# Reading an antibody interface with a winged helix-turn-helix regulator

Our starting design is an antibody Fv set against a winged helix-turn-helix transcriptional regulator from the Bacteroidota/Chlorobiota group. Every structure and binding outcome here comes from computation, not measurement.

Target sequence: MRIFAKTDVEMDNVELNAKKLEQLASRLKAIAHPVRIAIIEMLSNDSRLSVTEIYQLLDIEQAAASHHLNIMKNKGILESRREGKKIFYSLQNESLSEIIQCVNKCKD

Starting design: VH: EVQLVQSGAEVKKPGSSVKVSCKASGYTFTDHDMNWVRQAPGQGLEWMGEIDPEDGETFYAQKFQGRVTITADKSTSTAYMELSSLRSEDTAVYYCARNGYYKRRAGEFDYWGQGTTVTVSS VL: DIQMTQSPSSLSASVGDRVTITCRISENISYRLAWYQQKPGKAPKLLIYAVKLLADGVPSRFSGSGSGTDFTLTISSLQPEDFATYYCQHGNKHTATFGQGTKLEIK

Here is the predicted structure of the unmutated complex.
């Protein structure tokens, strides 16, 4: 639902806010999975891991790990960097890792 | 081929300082943190601190805070560890050790220098 | 501060034996646990990182396992070159801690 629209300034702010909220919702949906939460925790504190290391640590198939990593990269949660024949993944920023930590504290 | 080559053995008097060098080759020096670990005769491994060679940020074990200074020179790909106010208990082999993989996993040291023996005697 | 205790502190074994060494840590940790081998007069050598991942060039008879506070290094069939001292190590944010070591001697 558009929030409105009474002035050009308010219309532009509503559209920018709606786009940001839609992007946030998309990113939150992408992390609502146990494997993807585990990946974020593994990559916290400026860590970088290859696809091989991720699927070995999680004890899952390579294709499954690549699937999760591609989704998370496309949603702007992860970034990747090629180093020779290896691709390393890292967090785009630490914000989602901090959110997960906050949720864990709330359970206490 | 990754190599870490350390400076030679030193004999020091109590109260003085020692500065050990560790020259890195075979990789991009600024891509990996450098650590210093010591081992007294017949004893276990003791972590002293680390440096990120890219920005010079350091972290030291509390035991050595105030006595150890770790530095890095990007132009020579060389890390240094200086320990001041030496005591006989500082007699040990001092190792440099690189963190594995691009940009840190603190505590996972994939390549080590050959060690530098520092003897502190009155 | 994190306390790390290895068990046993020393052991004797024969070539071909299966050997296990344990590392107990005072807090629950994620995956940042490593094992090193050190022979007299030599620098330590990384064997296992991230609990169970083999470092390059390490024989498959070495394996790591564990979670939480209890971790194990296993040598499935001991070879003459495996007699050494073994250290576990945990790294957390900008710190590292070593266990006290386990000396493995030939029987």
């Amino acid at each position: 639902m558009r929030i409105f629209a009474k002035t050009d300034v308010e219309m532009d702010n509503v559209e920018l806010n709606a786009k940001k909220l839609e992007q946030l919702a998309s990113r939150l949906k992408a992390i609502a999975h146990p494997v993807r939460i585990a990946i974020i925790e593994m990559l916290s504190n400026d860590s970088r891991l290859s696809v091989t290391e991720i699927y070995q640590l999680l004890d899952i198939e390579q294709a499954a790990a690549s699937h999760h990593l591609n989704i998370m990269k496309n949603k702007g949660i992860l970034e990747s960097r090629r180093e020779g024949k290896k691709i390393f993944y890292s967090l785009q920023n630490e914000s989602l890792s901090e959110i997960i930590q906050c949720v864990n504290k709330c359970k206490d | 081929e990754v190599q870490l080559v350390q400076s030679g053995a030193e004999v020091k008097k109590p109260g003085s300082s020692v500065k050990v060098s560790c020259k890195a080759s075979g990789y991009t020096f600024t891509d990996h943190d450098m650590n210093w670990v010591r081992q007294a005769p017949g004893q276990g491994l003791e972590w002293m601190g680390e440096i990120d060679p890219e920005d010079g940020e350091t972290f030291y074990a509390q035991k050595f805070q105030g006595r150890v200074t770790i530095t890095a020179d990007k132009s020579t790909s060389t890390a240094y560890m200086e320990l001041s106010s030496l005591r006989s208990e500082d007699t040990a082999v001092y190792y440099c050790a690189r963190n594995g993989y691009y940009k840190r996993r603190a505590g996972e040291f994939d390549y080590w220098g050959q060690g530098t023996t520092v003897t502190v005697s009155s | 501060d994190i306390q790390m205790t290895q068990s046993p502190s020393s052991l004797s074994a024969s070539v071909g034996d299966r050997v296990t060494i344990t590392c107990r840590i005072s807090e629950n940790i994620s995956y940042r646990l490593a094992w090193y081998q050190q022979k007299p007069g030599k620098a330590p050598k990384l064997l296992i990182y991230a609990v169970k991942l083999l470092a390059d060039g390490v024989p498959s008879r070495f394996s790591g396992s564990g979670s939480g506070t209890d971790f194990t290094l296993t040598i499935s069939s001991l070879q003459p070159e495996d007699f050494a001292t073994y250290y576990c190590q945990h790294g957390n944010k900008h710190t590292a801690t070593f266990g006290q070591g386990t000396k493995l001697e030939i029987k």

Binder residues carry H: or L: for the heavy or light chain, and target residues have no prefix. Numbering runs sequentially along each chain.

The light chain lies mainly against target helices. L:Y31 rests on M42 and L57, while L:A50, L:K52 and L:L53 gather around L57. L:Y49 hydrogen-bonds to E53, and L:R32 to the loop residue S47. From CDR-H3, H:Y101 touches F88, and H:Y102 lies against R48 and R81. Each trial mutates the parent sequence, meaning the best design so far.

## CDR-H3 and the light-chain contacts with the helices

Trial 1. Were the binder to carry H:Y102V and L:Y49K, how would it fare relative to the parent sequence?

Result: Likely far worse, so the parent stays. Valine cannot reproduce the tyrosine's hydrogen bond to R81, and lysine replaces the partner of E53 with a flexible, charged chain. The variant has no reliable placement on the target, and we cannot tell which mutation is responsible.

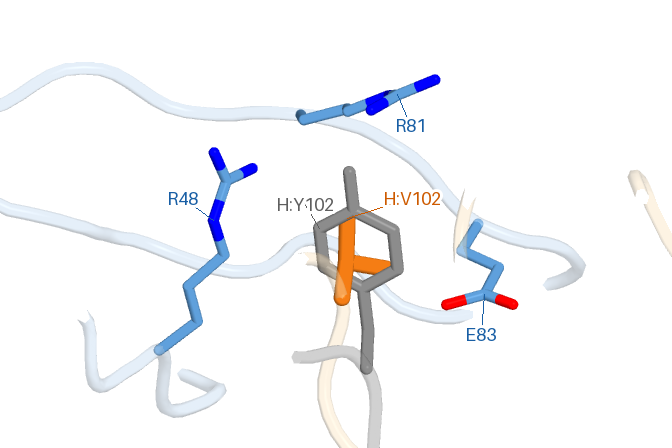
H:Y102V near R48, R81 and E83, with the old side chain gray, the new one orange and target residues blue. In every panel, a dashed line is a polar contact in that particular model; some don't hold up in repeat predictions, and the text doesn't count them.

Trial 2. True or false: H:K103S with H:R105I would favor binding?

Result: True, by prediction, and both are carried forward. H:K103 only grazes R48, and H:R105 has no lasting contact. Serine now hydrogen-bonds to S47 and the N45 backbone, while isoleucine rests on N45. The binder shifts, so that H:Y102 leaves R81, bonds to the M42 backbone and pairs backbone to backbone with R48. Shedding two long, charged side chains may let the loops approach more closely.

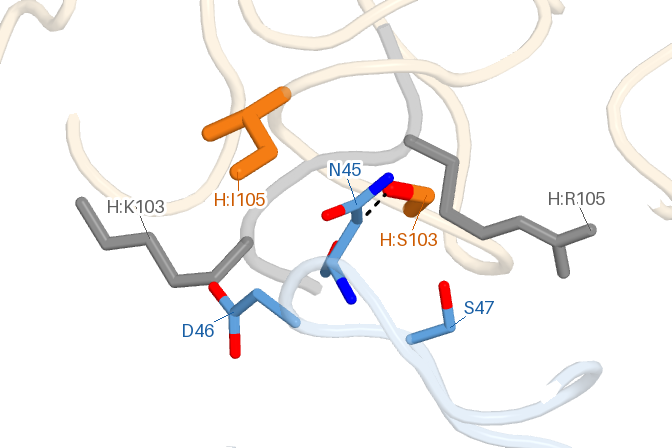
H:K103S and H:R105I beside N45, D46 and S47, with the parent overlaid on the variant's pose.

Trial 3. How is the thermodynamic favorability of binding affected by H:S103Y and L:L53G?

Result: It is predicted to fall sharply, and neither is kept. No dependable pose emerges. Tyrosine may be too bulky for the serine's place beside N45 and S47, and glycine removes the side chain that covers E53 and L57.

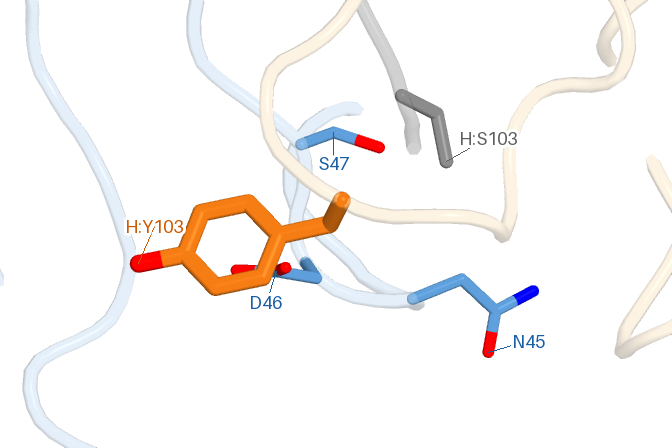
H:S103Y near N45, D46 and S47, with the variant overlaid on the parent's pose.

Trial 4. Can L:Y31K with L:L53I be regarded as beneficial for engaging the target?

Result: No, the pair is predicted to be highly detrimental and is dropped. In the parent, the tyrosine lies on E41 and M42, and the leucine on E53 and L57. The variant's position is uncertain. Losing the ring, or moving the branch point nearer the backbone, could spoil the fit against these helices.

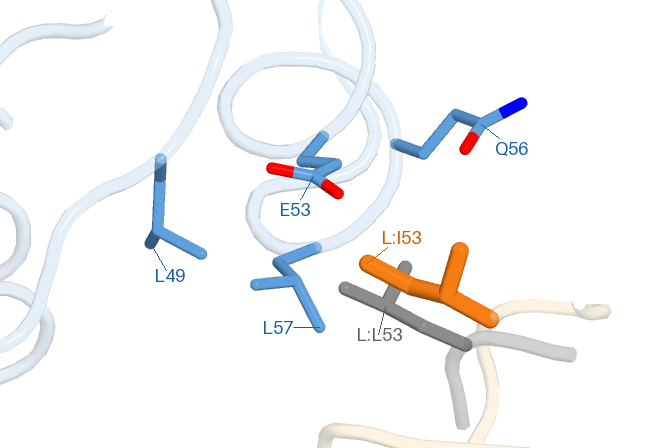
L:L53I with L49, E53, Q56 and L57.

## Around the target's N45 loop

Trial 5. Does L:R32F impair binding?

Result: No, it improves predicted binding and joins the parent sequence. Arginine hydrogen-bonds to S47 and the backbones of M42 and S44, whereas phenylalanine keeps only the packing against N45. Elsewhere, H:R104 gains a salt bridge to D46, and H:Y101 settles against R48. Perhaps the arginine's bonds do not repay the cost of drawing its charge out of water.

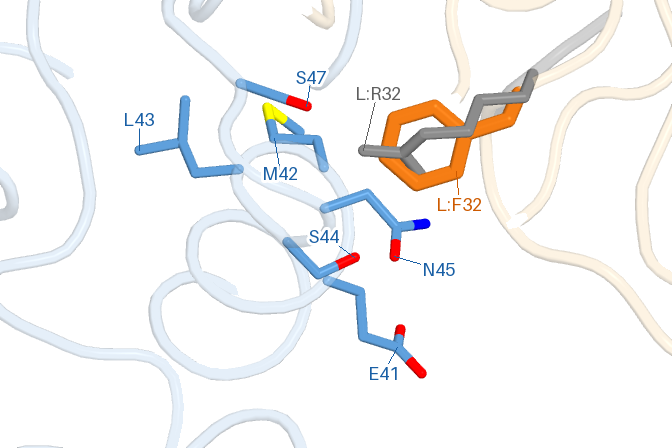
L:R32F beside the stretch from E41 to N45, and S47.

Trial 6. How does a variant with H:Y102Q and H:I105S bind compared with the parent sequence?

Result: It is expected to bind much more weakly, so the parent stands. The tyrosine fits against M42, S47 and L49, and the isoleucine against N45 and D46. With smaller, polar replacements, no clear binding mode appears, plausibly because too much packing surface is gone.

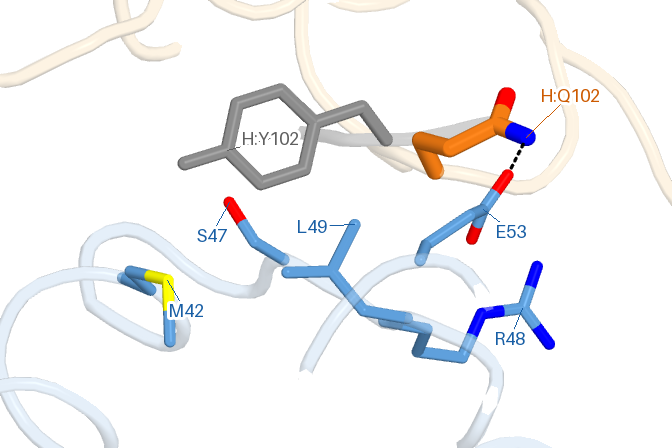
H:Y102Q among M42, S47, R48, L49 and E53.

Trial 7. Were the binder to carry H:H32L, H:S103P and H:I105K, how would it fare?

Result: Likely far worse, and all are discarded. Position H:32 makes no lasting contact either way. Proline loses the serine's bond to the N45 backbone, and lysine only brushes N45. The backbone pairings of H:Y102 with R48 and H:R104 with D46 vanish, as does the D46 salt bridge. Proline may distort the loop, though this trial does not isolate it.

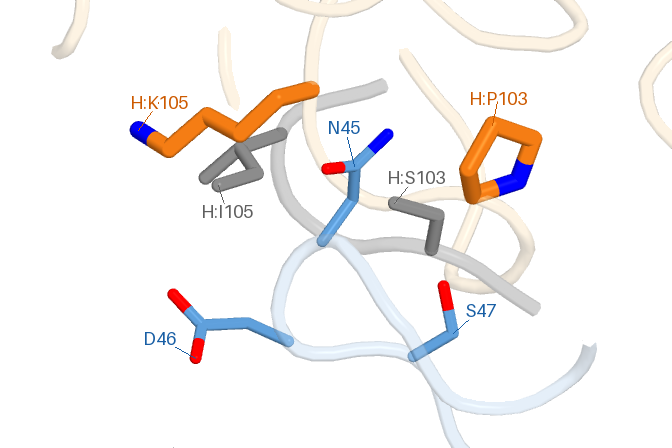
H:S103P and H:I105K facing N45, D46 and S47.

Trial 8. True or false: H:A106G would favor binding?

Result: False; it is predicted to disfavor binding, and alanine stays. The alanine touches N45, while glycine has no stable contact here. L:N92 gains a hydrogen bond to N45, but L:Y31 leaves L57. In these surroundings, the methyl group seems to supply useful packing or stiffness.

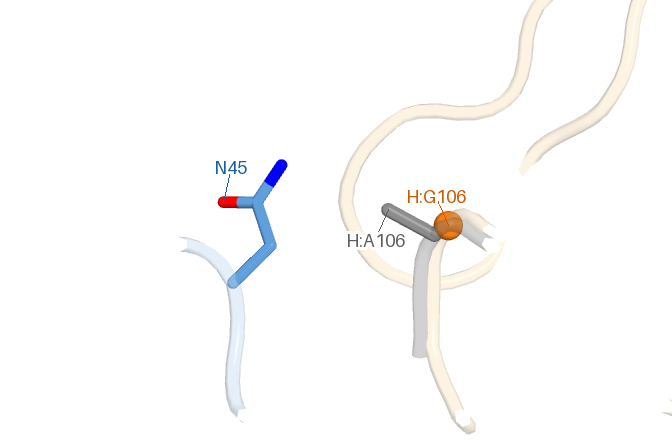
H:A106G next to N45.

Trial 9. What happens to the favorability of binding with H:Y102W and H:A106G?

Result: It drops steeply in the prediction, and the pair is set aside. Tryptophan keeps the bonds to M42 and R48 and the contact with L49, but no longer packs against M42 or S47. Glycine again loses N45, and H:R104 and H:I105 each lose a contact with D46. The drop exceeds that for glycine alone, suggesting that the larger ring fits poorly.

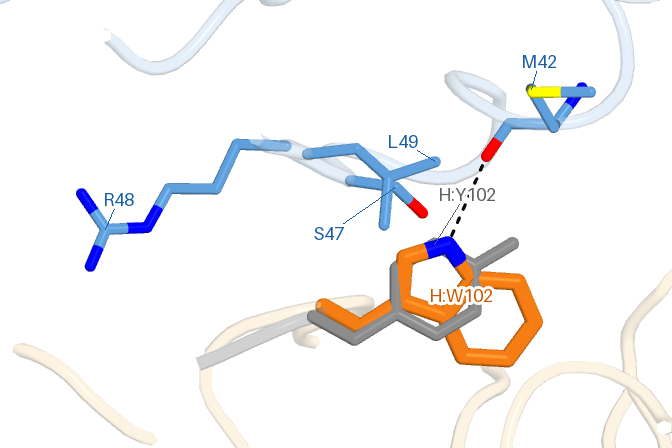
H:Y102W among M42, S47, R48 and L49.

Trial 10. Can H:I105R, H:A106G and L:N92Y together be regarded as beneficial?

Result: Yes, they are predicted to help, and all enter the parent sequence. Where L:N92 hardly reaches N45, tyrosine lies against it and hydrogen-bonds to Q101. The restored H:R105 gives up the isoleucine's packing and merely skims D46. The backbones of H:G106 and L:K93 now bond to N45, while H:S103 switches from N45 to S47 and H:R104 loses its backbone pairing with D46. Glycine, unfavorable alone, may suit these new neighbors, but the gain belongs to the set.

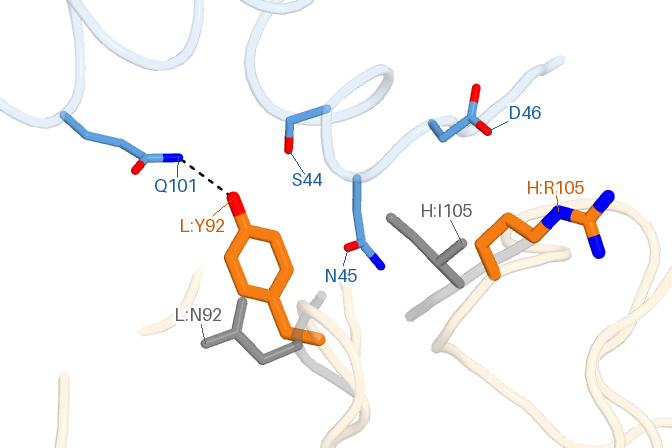
L:N92Y and H:I105R around S44, N45, D46 and Q101.

## The tyrosines facing M42 and R48

Trial 11. Does L:Y31L impair binding?

Result: Yes, predicted binding is severely impaired, so tyrosine remains. Leucine keeps M42 but trades E41 for L57. In CDR-H3, the bonds from H:S103 to S47 and H:G106 to N45 disappear, and a regained salt bridge to D46 does not compensate. The ring may help position the binder as a whole.

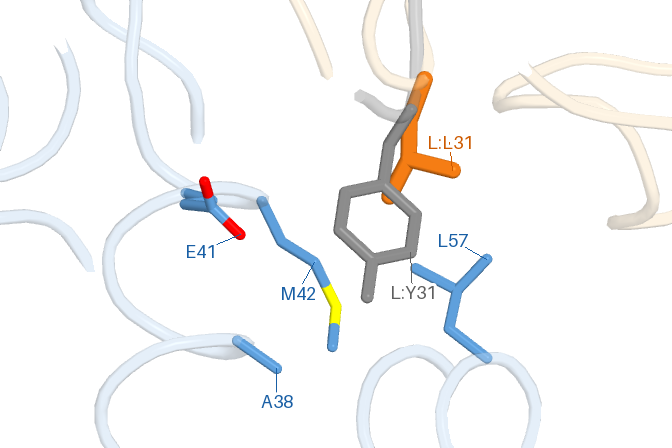
L:Y31L with A38, E41, M42 and L57.

Trial 12. How does the variant with H:Y101F, H:Y102R and L:L53F bind compared with the parent sequence?

Result: Far more weakly, as modelled, and it is not kept. Both phenylalanines add packing, H:F101 against R48, E83 and F88, and L:F53 against Q56. Arginine abandons the tyrosine's contacts with M42, S47 and L49 for a salt bridge to E53, close to the like charge of K86. The new contacts apparently cannot replace those lost.

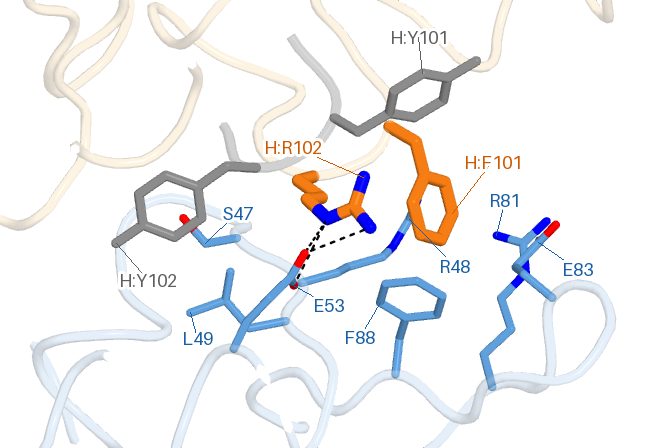
H:Y102R and H:Y101F near S47, R48, L49, E53, E83 and F88.

Trial 13. How would the binder fare with H:Y101R, H:Y102F and L:Y92D?

Result: Likely much worse, leaving the parent unchanged. Arginine adds a salt bridge to E53, but phenylalanine lacks the bond to M42, and aspartate loses Q101 and scarcely meets N45. The backbone bonds from H:G106 and L:K93 to N45 also go, so the damage may have several sources.

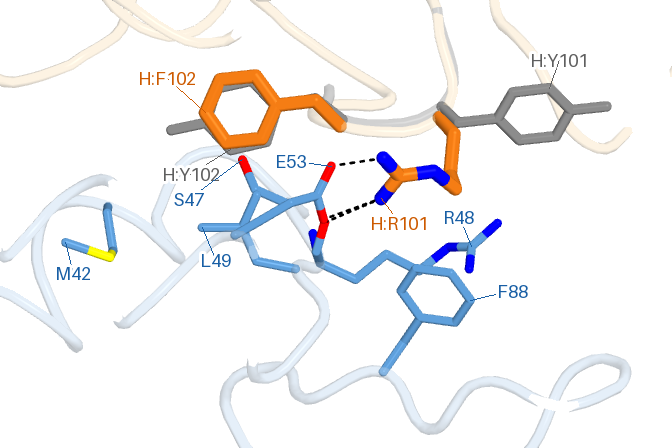
H:Y102F and H:Y101R with M42, S47, R48, L49, E53 and F88.

## CDR-L2 and CDR-L3

Trial 14. True or false: L:K52Y with L:K93D would favor binding?

Result: False; computed binding is weaker, and both lysines stay. Tyrosine still touches L57 but loses the hydrogen bond to the Q56 backbone. Aspartate preserves the backbone bond to N45, although H:G106 loses its own. Removing positive charge may also be unhelpful on a surface bearing several acidic residues.

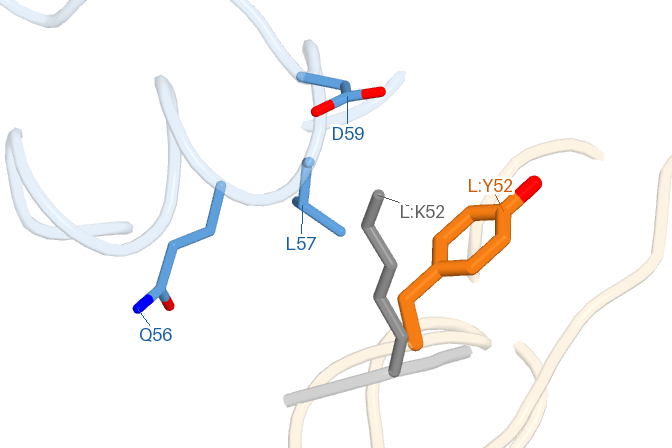
L:K52Y beside Q56, L57 and D59.

Trial 15. How does L:K93I affect the favorability of binding?

Result: It is predicted to go down, so lysine is retained. The backbone bond to N45 survives, H:S103 gains a bond to N45, and H:R105 forms a salt bridge with D46. These contacts do not explain the decline.

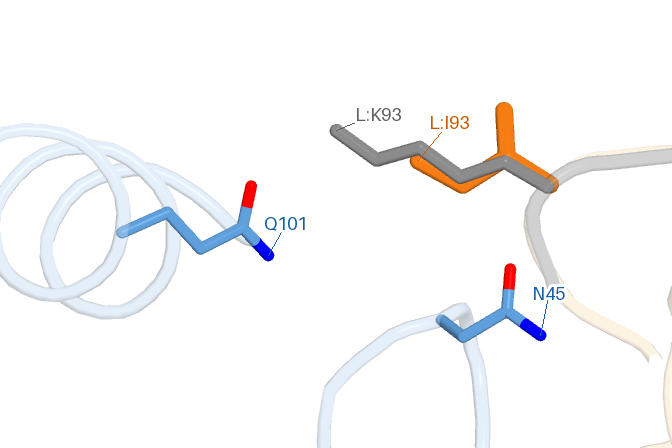
L:K93I near N45 and Q101.

Trial 16. Can L:Y92F be regarded as beneficial?

Result: No, it is predicted to make little difference, and the parent stays. Phenylalanine still covers N45 and rests against Q101 instead of bonding to it, while L:K93 picks up a hydrogen bond to Q101. The ring seems to matter more here than the hydroxyl.

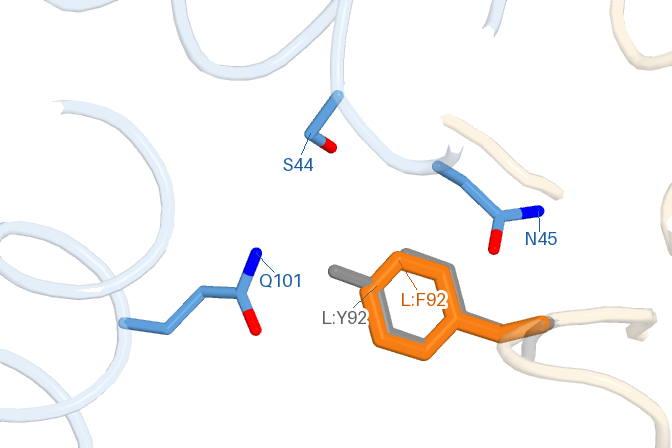
L:Y92F with S44, N45 and Q101.

## CDR-H3 along S47 and R48

Trial 17. Does H:Y102F impair binding?

Result: Yes, modelled binding is impaired, and tyrosine is kept. Phenylalanine retains the packing against S47 and L49 and the pairing with R48, but has no hydroxyl to offer the M42 backbone. Nearby bonds to N45 and S47 rearrange. Unlike the hydroxyl of L:Y92, this one appears to act as an anchor.

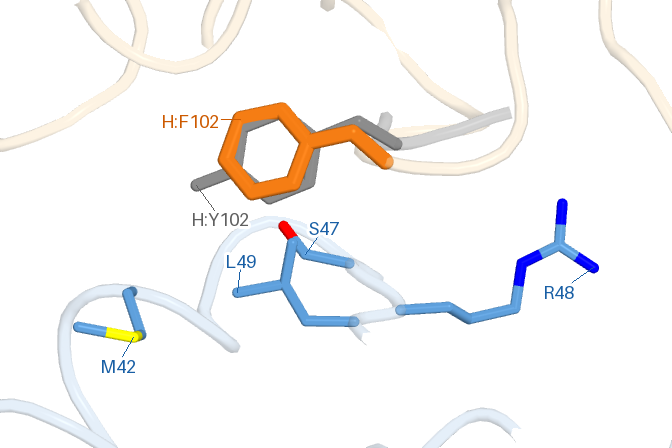
H:Y102F among M42, S47, R48 and L49.

Trial 18. How does the H:S103P variant bind compared with the parent sequence?

Result: It is predicted to bind far more weakly, so serine stays. Proline touches D46 but loses the bond to S47. H:Y101 and H:Y102 both lose their backbone bonds to R48, and H:G106 releases N45. Proline's constrained backbone probably pulls the loops out of register, which also fits trial 7.

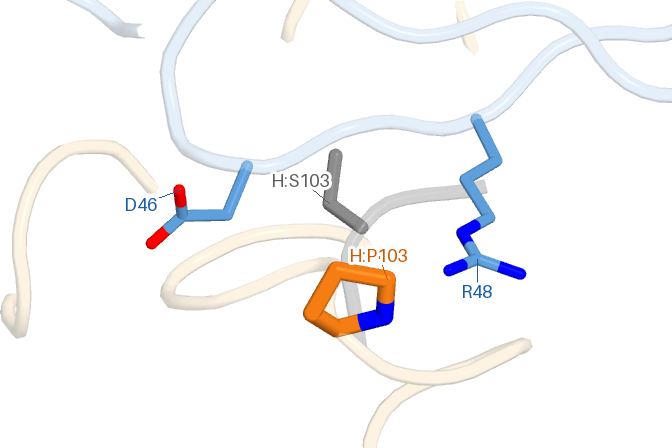
H:S103P near D46 and R48, with the parent overlaid on the variant's pose.

## The whole interface

The best design is the one from trial 10, predicted to bind far better than the start and with a well-defined interface. Its net mutations are H:K103S, H:A106G, L:R32F and L:N92Y.

Final design: VH: EVQLVQSGAEVKKPGSSVKVSCKASGYTFTDHDMNWVRQAPGQGLEWMGEIDPEDGETFYAQKFQGRVTITADKSTSTAYMELSSLRSEDTAVYYCARNGYYSRRGGEFDYWGQGTTVTVSS VL: DIQMTQSPSSLSASVGDRVTITCRISENISYFLAWYQQKPGKAPKLLIYAVKLLADGVPSRFSGSGSGTDFTLTISSLQPEDFATYYCQHGYKHTATFGQGTKLEIK

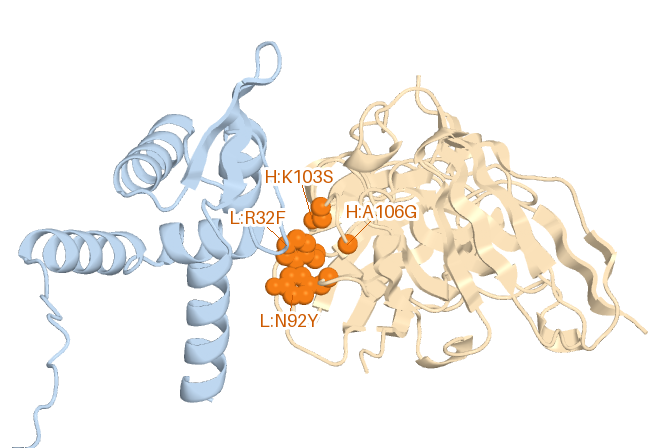
The final complex, with the target pale blue, the binder pale orange and side chains that differ from the start as orange spheres.

What, then, does this target want from a binder? The predictions favor a CDR-H3 that follows the N45 to L49 loop through backbone hydrogen bonds. Tyrosine at H:102 is central, with its ring against S47 and L49 and its hydroxyl toward M42; every variant that replaces it fares worse. A small, polar serine suits H:103. Glycine at H:106 is favored only in the company of H:R105 and L:Y92.

On the light chain, the predictions favor aromatic rings: tyrosine at L:31 against E41 and M42, phenylalanine at L:32 against S44 and N45, and either ring at L:92 beside N45 and Q101. Lysine is preferred at L:93, for unclear reasons. L:Y49, L:K52 and L:L53 cover the helix from E53 to L57 and seem worth keeping, though none is tested alone.

The predictions argue against proline at H:103, against leucine at L:31, and against giving up the close fit along the N45 loop in exchange for extra salt bridges.